Side-chain requirements of a minibinder against a Caulobacteraceae AP2/ERF domain-containing protein

The site on this target, an AP2/ERF domain-containing protein from a Caulobacteraceae bacterium, poses a mixed chemical problem. A strand with exposed backbone lies beside a helix, and their nonpolar side chains are interspersed with lysines and glutamates. A binder must cover the nonpolar surface without stranding the polar groups around it.

Target sequence: MKKIALTQGQFAIVDDEDFEELNQVKWCASRDGNTFYALRKGPRNKGQRKSIKMHRYILGLTDPKIFVDHINGNGLDNRRQNLRLCNNQQNQKNQRNRKNQKNRVDFKGVYFDEDIQKYSVSITIEAEKINLGFFSNPIEAAKTYNEAALKLFGQYAQLNEL

The starting design is a helical minibinder of 77 residues: RKEELLREYRRLIRVFARMAELGLEYSRELALVAIEAKIALRNADRMTDEEFRARLQSLLARAEQNEPFREMYRRYQ

Here is the predicted structure of the unmutated complex.
């Protein structure tokens, strides 16, 4: 693998065979949620320049209905083994529980922190957010939320299905 | 008398806040201690000094089973 320098002190990881072509132009880091993606402006056409995402360029994708998922969750890791094609139907089914939160998992009070690479747990009572720490295992995080909810709300607790 | 206990409860809560800031792994039991400490602090006016102290001692004993907690608690005054 090889690294391509981006803006904001970030680097993209690419396969050796992709490096020479990709390194001919400057790439920028763009934050989207808790991760970065590598992108650049394309050729000027009638005064307009469209953004080109590196992973889509590597795969040659122009159809907006085809999505690319980074298997390890790192939007800067653009090795082909880390790129998976998805269609709209698969993406929607995988995201059916989302609430417009990119880091939300399918459990109440559980959020994946991309920087720490662990699941954070929190619960709110009377407008005070209580942080219950980080867990490597999302099932343990969900169990922790459930037990906290039972202690705080008793029979009115809305629990994660496990 | 209760002021001393309140300071100890607040120290306990500060340790949990610091562990969360550092992204340290919790056990489920440690997270339960954190919630129970918050509940006890909210109920301080409804407990005798003896009940409040006993609850603190129980919470500390349970939390000290967690090695990262023990190290952080020793450093925090």

All structures here are computer models, and every effect on binding is predicted from them rather than measured. Each variant is made from the best design so far and compared with it.

(1) R28K is predicted to render the binder less potent at binding the target. Arg28, on the binder's second helix, forms salt bridges with target Glu140 and Glu147 and rests against Lys143 and Thr144. The lysine variant cannot be placed reliably on the target. Since the charge is kept, the reach and broad hydrogen-bonding surface of the guanidinium group probably matter.

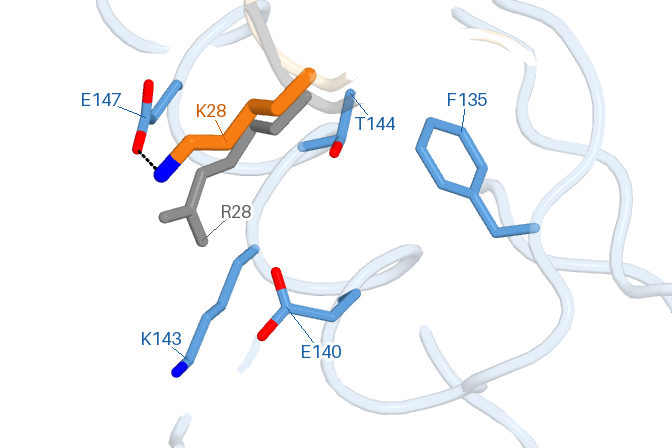
R28K near target Glu140, Lys143, Thr144 and Glu147, with the old side chain gray, the new one orange and target residues blue. Only one of the repeated predictions is pictured each time, with dashes for its possible hydrogen bonds; only those that persist from model to model count as bonds in the text.

(2) As a result of E25S, predicted affinity decreases. Glu25, in the loop between the binder's first and second helices, pairs with target Lys118, lies against Phe135 and hydrogen-bonds to both the side chain and backbone of Ser136. Serine is neutral and probably too short to do the same, and the variant's binding mode is uncertain.

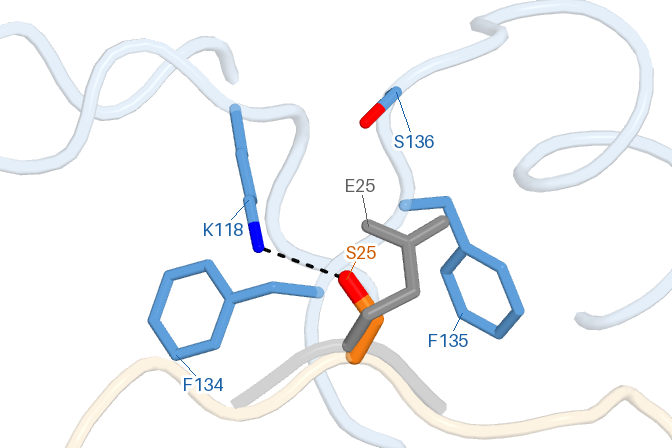
E25S near target Lys118, Phe135 and Ser136.

(3) When introduced into this binder, A20K/G23M/Y26Q/R28L is expected to impair binding. Binder Ala20 grazes target Asn131 and Phe134, and the Gly23 backbone hydrogen-bonds to Lys118. Tyr26 covers target Leu132, Gly133 and Phe135 while pairing its backbone with that of Phe134. The variant has no dependable model of the complex. Losing both this ring and the Arg28 charge could be costly, but the effects cannot be separated.

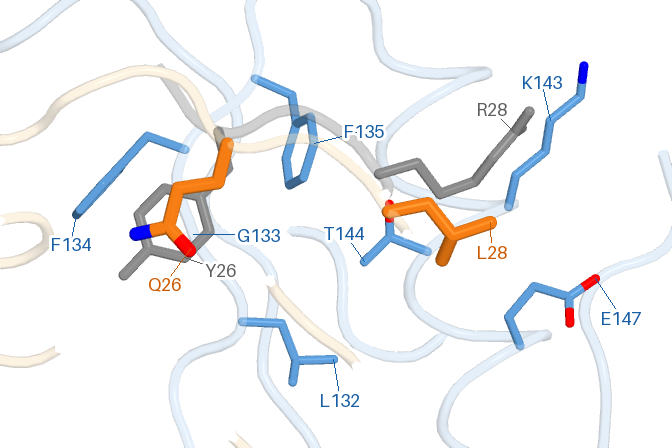
Y26Q and R28L near target Leu132, Phe135, Thr144 and Glu147.

(4) With F52L applied, binding is predicted to be about maintained. Position 52 lies on the binder's third helix, where neither side chain keeps contact with the target. The substitution is not retained.

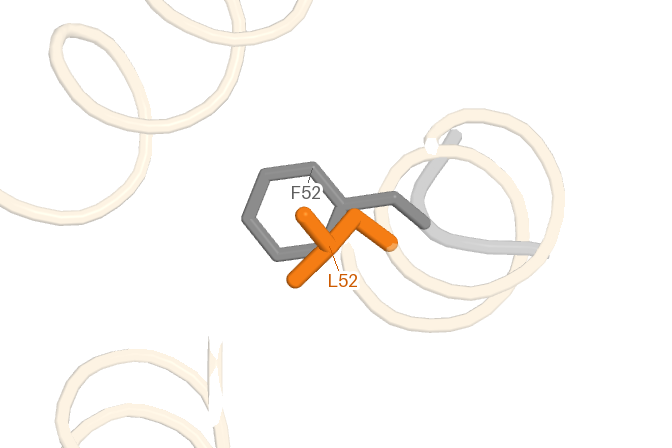
F52L, with no target residue close enough to draw.

(5) Introduced into this binder, A20S/R28K/I39L/R42F is a predicted setback for binding. On the second helix, Ile39 contacts target Leu152, and Arg42 forms salt bridges with Glu126 and Glu128, which phenylalanine cannot replace. No reliable placement emerges. R28K is unfavorable alone, however, so the result says little about the other substitutions.

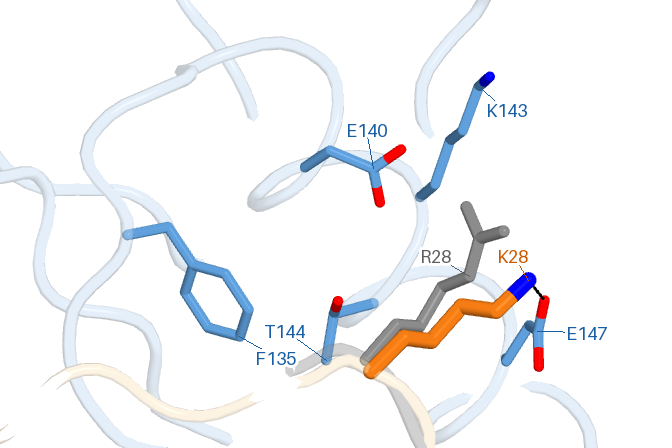
R28K near target Glu140, Lys143, Thr144 and Glu147.

(6) S27T renders the binder neither more nor less potent in the prediction. Serine and threonine at this loop position both only brush target Phe135, so the added methyl group appears to find little to bury. Ser27 stays.

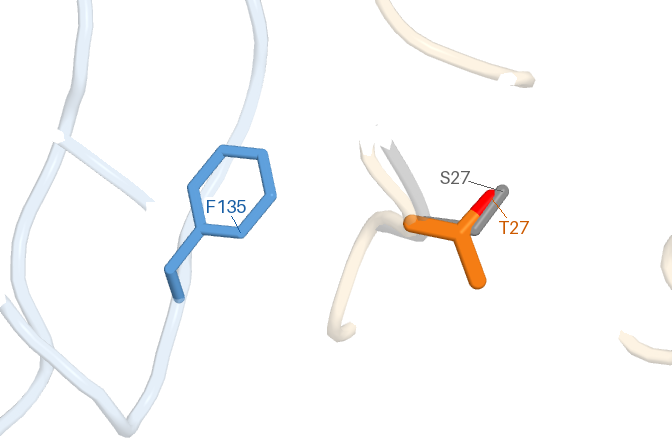
S27T beside target Phe135.

(7) As a result of G23L, computed affinity decreases. Gly23 offers its backbone to target Lys118, and with leucine there the complex is no longer modelled with confidence. The loop may need a backbone conformation that favors glycine, or it may lack room for a bulky side chain.

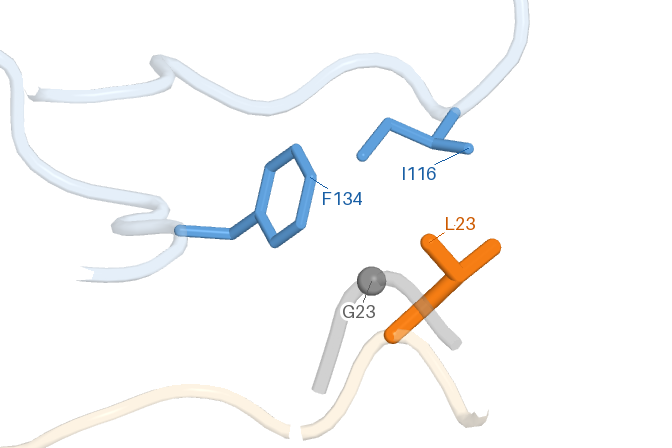
G23L near target Ile116 and Phe134.

(8) When introduced into this binder, I35T is predicted to impair binding. Ile35, on the second helix, fits among target Ile130, Leu132, Ala148 and Leu152, a hydrophobic patch between strand and helix. Threonine would cover less of it and bring a hydroxyl into nonpolar surroundings, which may explain why the variant finds no settled position.

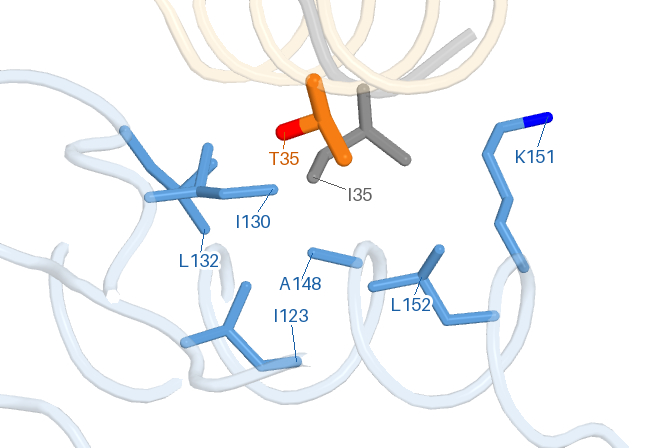
I35T among target Ile130, Leu132, Ala148 and Leu152.

(9) With R28N applied, binding is expected to be reduced. Short, neutral asparagine cannot reproduce the salt bridges from Arg28 to target Glu140 and Glu147, and the binding mode is again uncertain. Taken with R28K, this suggests that the position needs both length and charge.

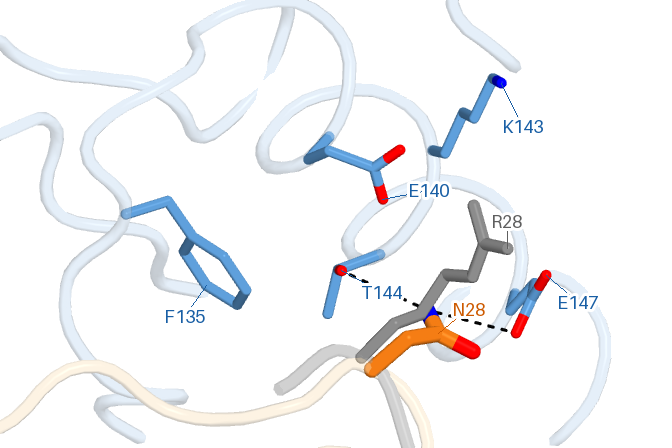
R28N near target Glu140, Thr144 and Glu147.

(10) Introduced into this binder, I35L is a large predicted improvement for binding. Leucine still meets target Ile130, Ala148 and Leu152, though not Leu132 in this model. Farther along the binder, Asn43 now touches target Tyr57, while Arg46 contacts Ile52 and makes a backbone hydrogen bond with Arg40. Leucine branches farther from the backbone and favors helices, so it may seat this helix better, although its own contacts do not explain so large a gain. This variant becomes the best design so far.

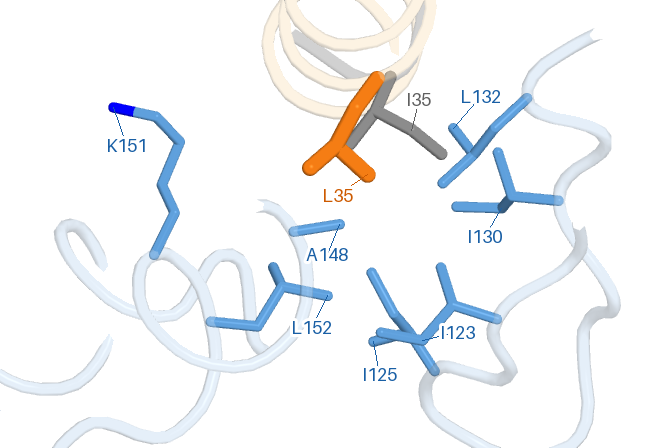
I35L among target Ile130, Leu132, Ala148 and Leu152.

(11) A20V is predicted to render the binder more potent at binding the target. In the best design so far, Ala20 on the first helix contacts target Phe134. Valine keeps that contact and also reaches Asn131, so a little more nonpolar bulk appears to fill space along the strand. The substitution is carried forward.

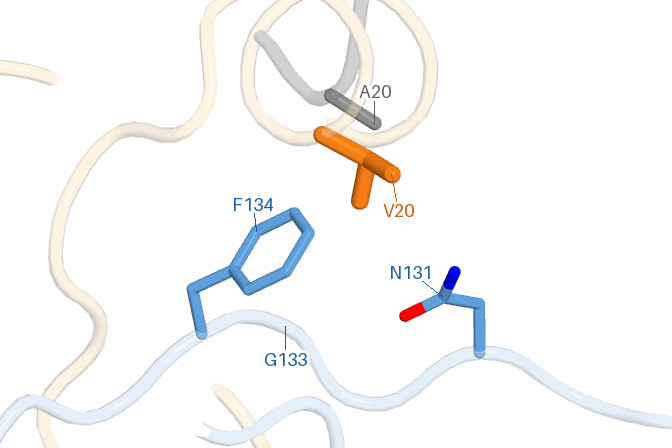
A20V beside target Asn131, Gly133 and Phe134.

(12) As a result of R18H/Y26F/L32M/A34N, predicted affinity increases. Binder position 18 stays clear of the target, and Phe26 preserves the tyrosine's contacts, suggesting that the hydroxyl is dispensable. Where Leu32 meets only target Glu147, the longer Met32 also reaches Ala148 and Lys151. Asn34 hydrogen-bonds to the target backbone at Asn131 and Leu132, where alanine had no lasting contact. Binder Ala31 also gains Phe135, while Leu35 loses Ile130. Met32 and Asn34 are plausible contributors, but neither is tested alone, and the whole set is carried forward.

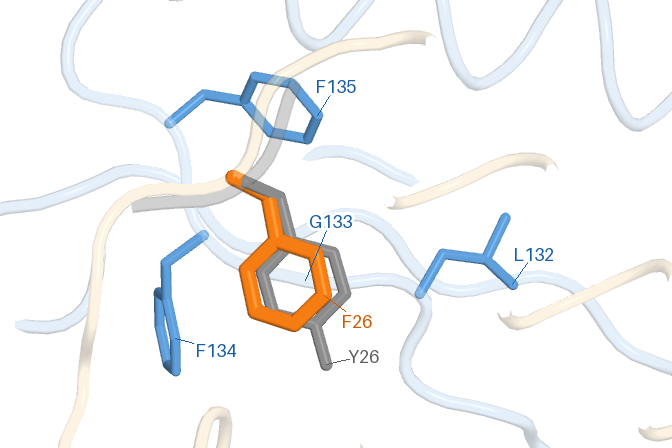
Y26F beside target Leu132, Gly133, Phe134 and Phe135.

(13) When introduced into this binder, G23I/F26H/A31L/E36M is predicted to impair binding severely, and no trustworthy complex results. The variant again puts bulk at Gly23 and makes the ring at position 26 more polar. It also enlarges Ala31, which already sits against target Leu132 and Phe135, and removes the charge that pairs Glu36 with target Lys151. Any of these could contribute.

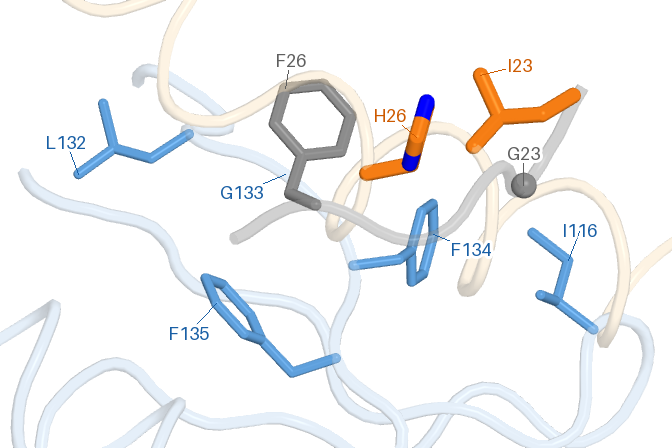
G23I and F26H near target Ile116, Leu132, Phe134 and Phe135.

(14) With E36D applied, binding is expected to be roughly maintained. Aspartate keeps the salt bridge to target Lys151 but not the glutamate's close packing against it. Binder Ile39 loses Leu152, while Asn43 and Arg46 pick up target Tyr57 and Ile52, respectively. Either acid appears to serve, and Glu36 stays.

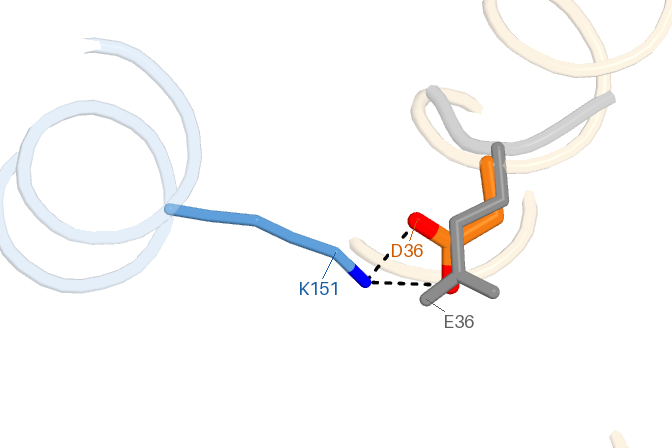
E36D beside target Lys151.

(15) Introduced into this binder, E25L/F26R/R28K/R42K is a large predicted setback for binding. The loop appears to slip by one residue: Leu25 takes over the place of Phe26 against target Leu132, Gly133 and the Phe134 backbone, giving up the glutamate's bonds to Lys118 and Ser136. Arg26 ends up beside the like-charged Lys118, and binder Gly23, Ala31 and Asn34 also lose contacts. Lys28 pairs with target Glu147 instead of Glu140, and Lys42 holds Glu128 but not Glu126. The damage is probably shared among the substitutions.

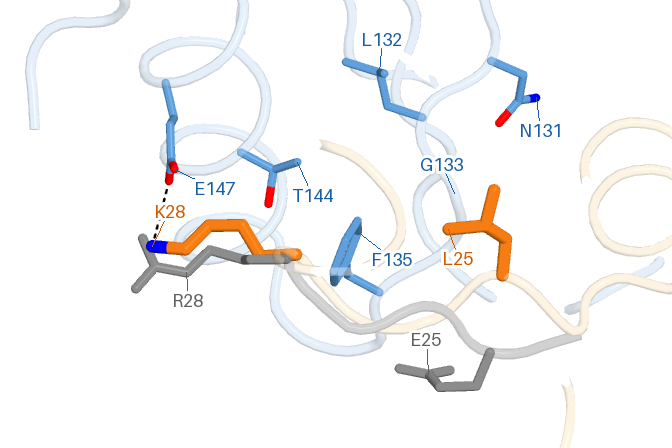
E25L and R28K near target Leu132, Gly133, Thr144 and Glu147.

(16) A17R leaves the binder about as potent as before in the prediction. Neither alanine nor arginine at this first-helix position engages the target steadily, so the new charge apparently has no partner there. It is not retained.

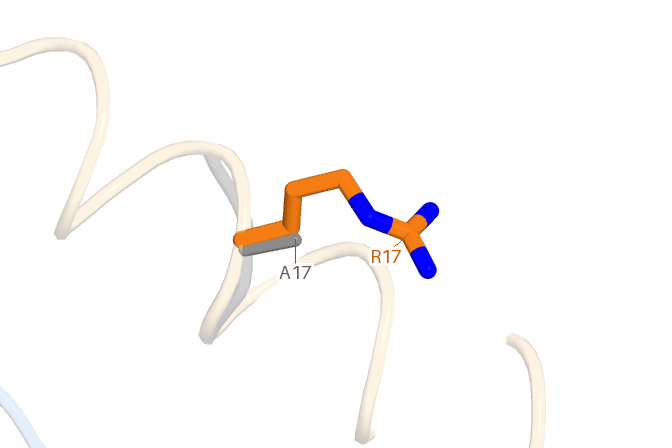
A17R, with no target residue close enough to draw.

(17) As a result of R28Q/A31W/I39V/R42Y, computed affinity decreases sharply, and the binder's placement becomes uncertain. The arginines that pair with target Glu140, Glu126 and Glu128 give way to neutral residues. Tryptophan probably crowds target Leu132 and Phe135, and valine offers Leu152 less surface than isoleucine does. No single cause can be assigned.

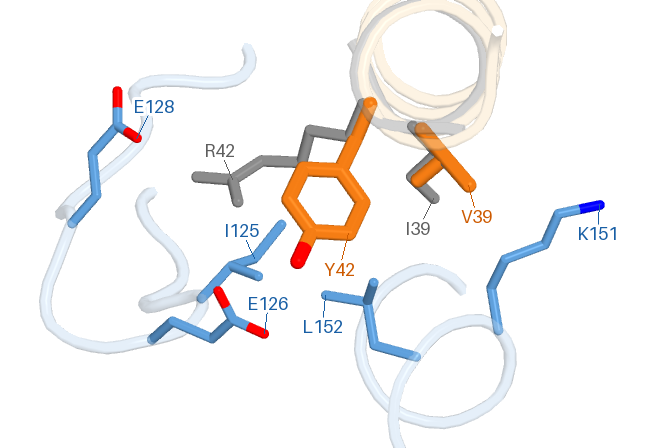
I39V and R42Y near target Ile125, Glu126, Glu128 and Leu152.

The best design overall is variant 12, which combines R18H/A20V/Y26F/L32M/A34N/I35L. Its interface is modelled with confidence, and it is predicted to bind far better than the starting design.

Final sequence: RKEELLREYRRLIRVFAHMVELGLEFSRELAMVNLEAKIALRNADRMTDEEFRARLQSLLARAEQNEPFREMYRRYQ

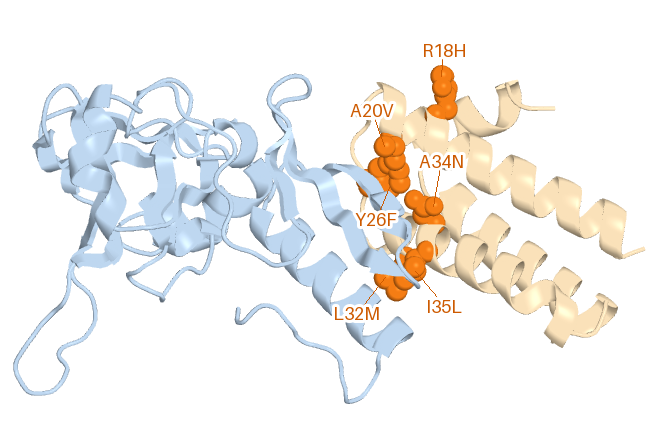
The final complex, with the target pale blue, the binder pale orange and side chains that differ from the start as orange spheres.

Against this target, the predictions favor a nonpolar center flanked by matched charges. Binder position 35 is best served by leucine, which lies against target Leu132, Ala148, Lys151 and Leu152, with Met32 and Ile39 alongside. Along the target strand, the models favor valine at binder position 20 and a phenyl ring at 26, whose backbone pairs with target Phe134. Ala31 fits closely here and Asn34 satisfies exposed target backbone, although the evidence for positions 26, 31, 32, 34 and 39 comes only from combined substitutions.

At the margins, the predictions favor Gly23 and Glu25 facing target Lys118, Arg28 facing Glu140, and either acid at 36 facing Lys151. Arg42 suits target Glu126 and Glu128, though it too is never varied alone. The changes to avoid are bulk at 23, a short neutral residue at 25, a small polar residue at 35 and replacement of Arg28, even by lysine. Combinations that enlarge Ala31 or make position 26 polar also fare poorly in the models, while the substitutions tried at 17, 27 and 52 make little predicted difference.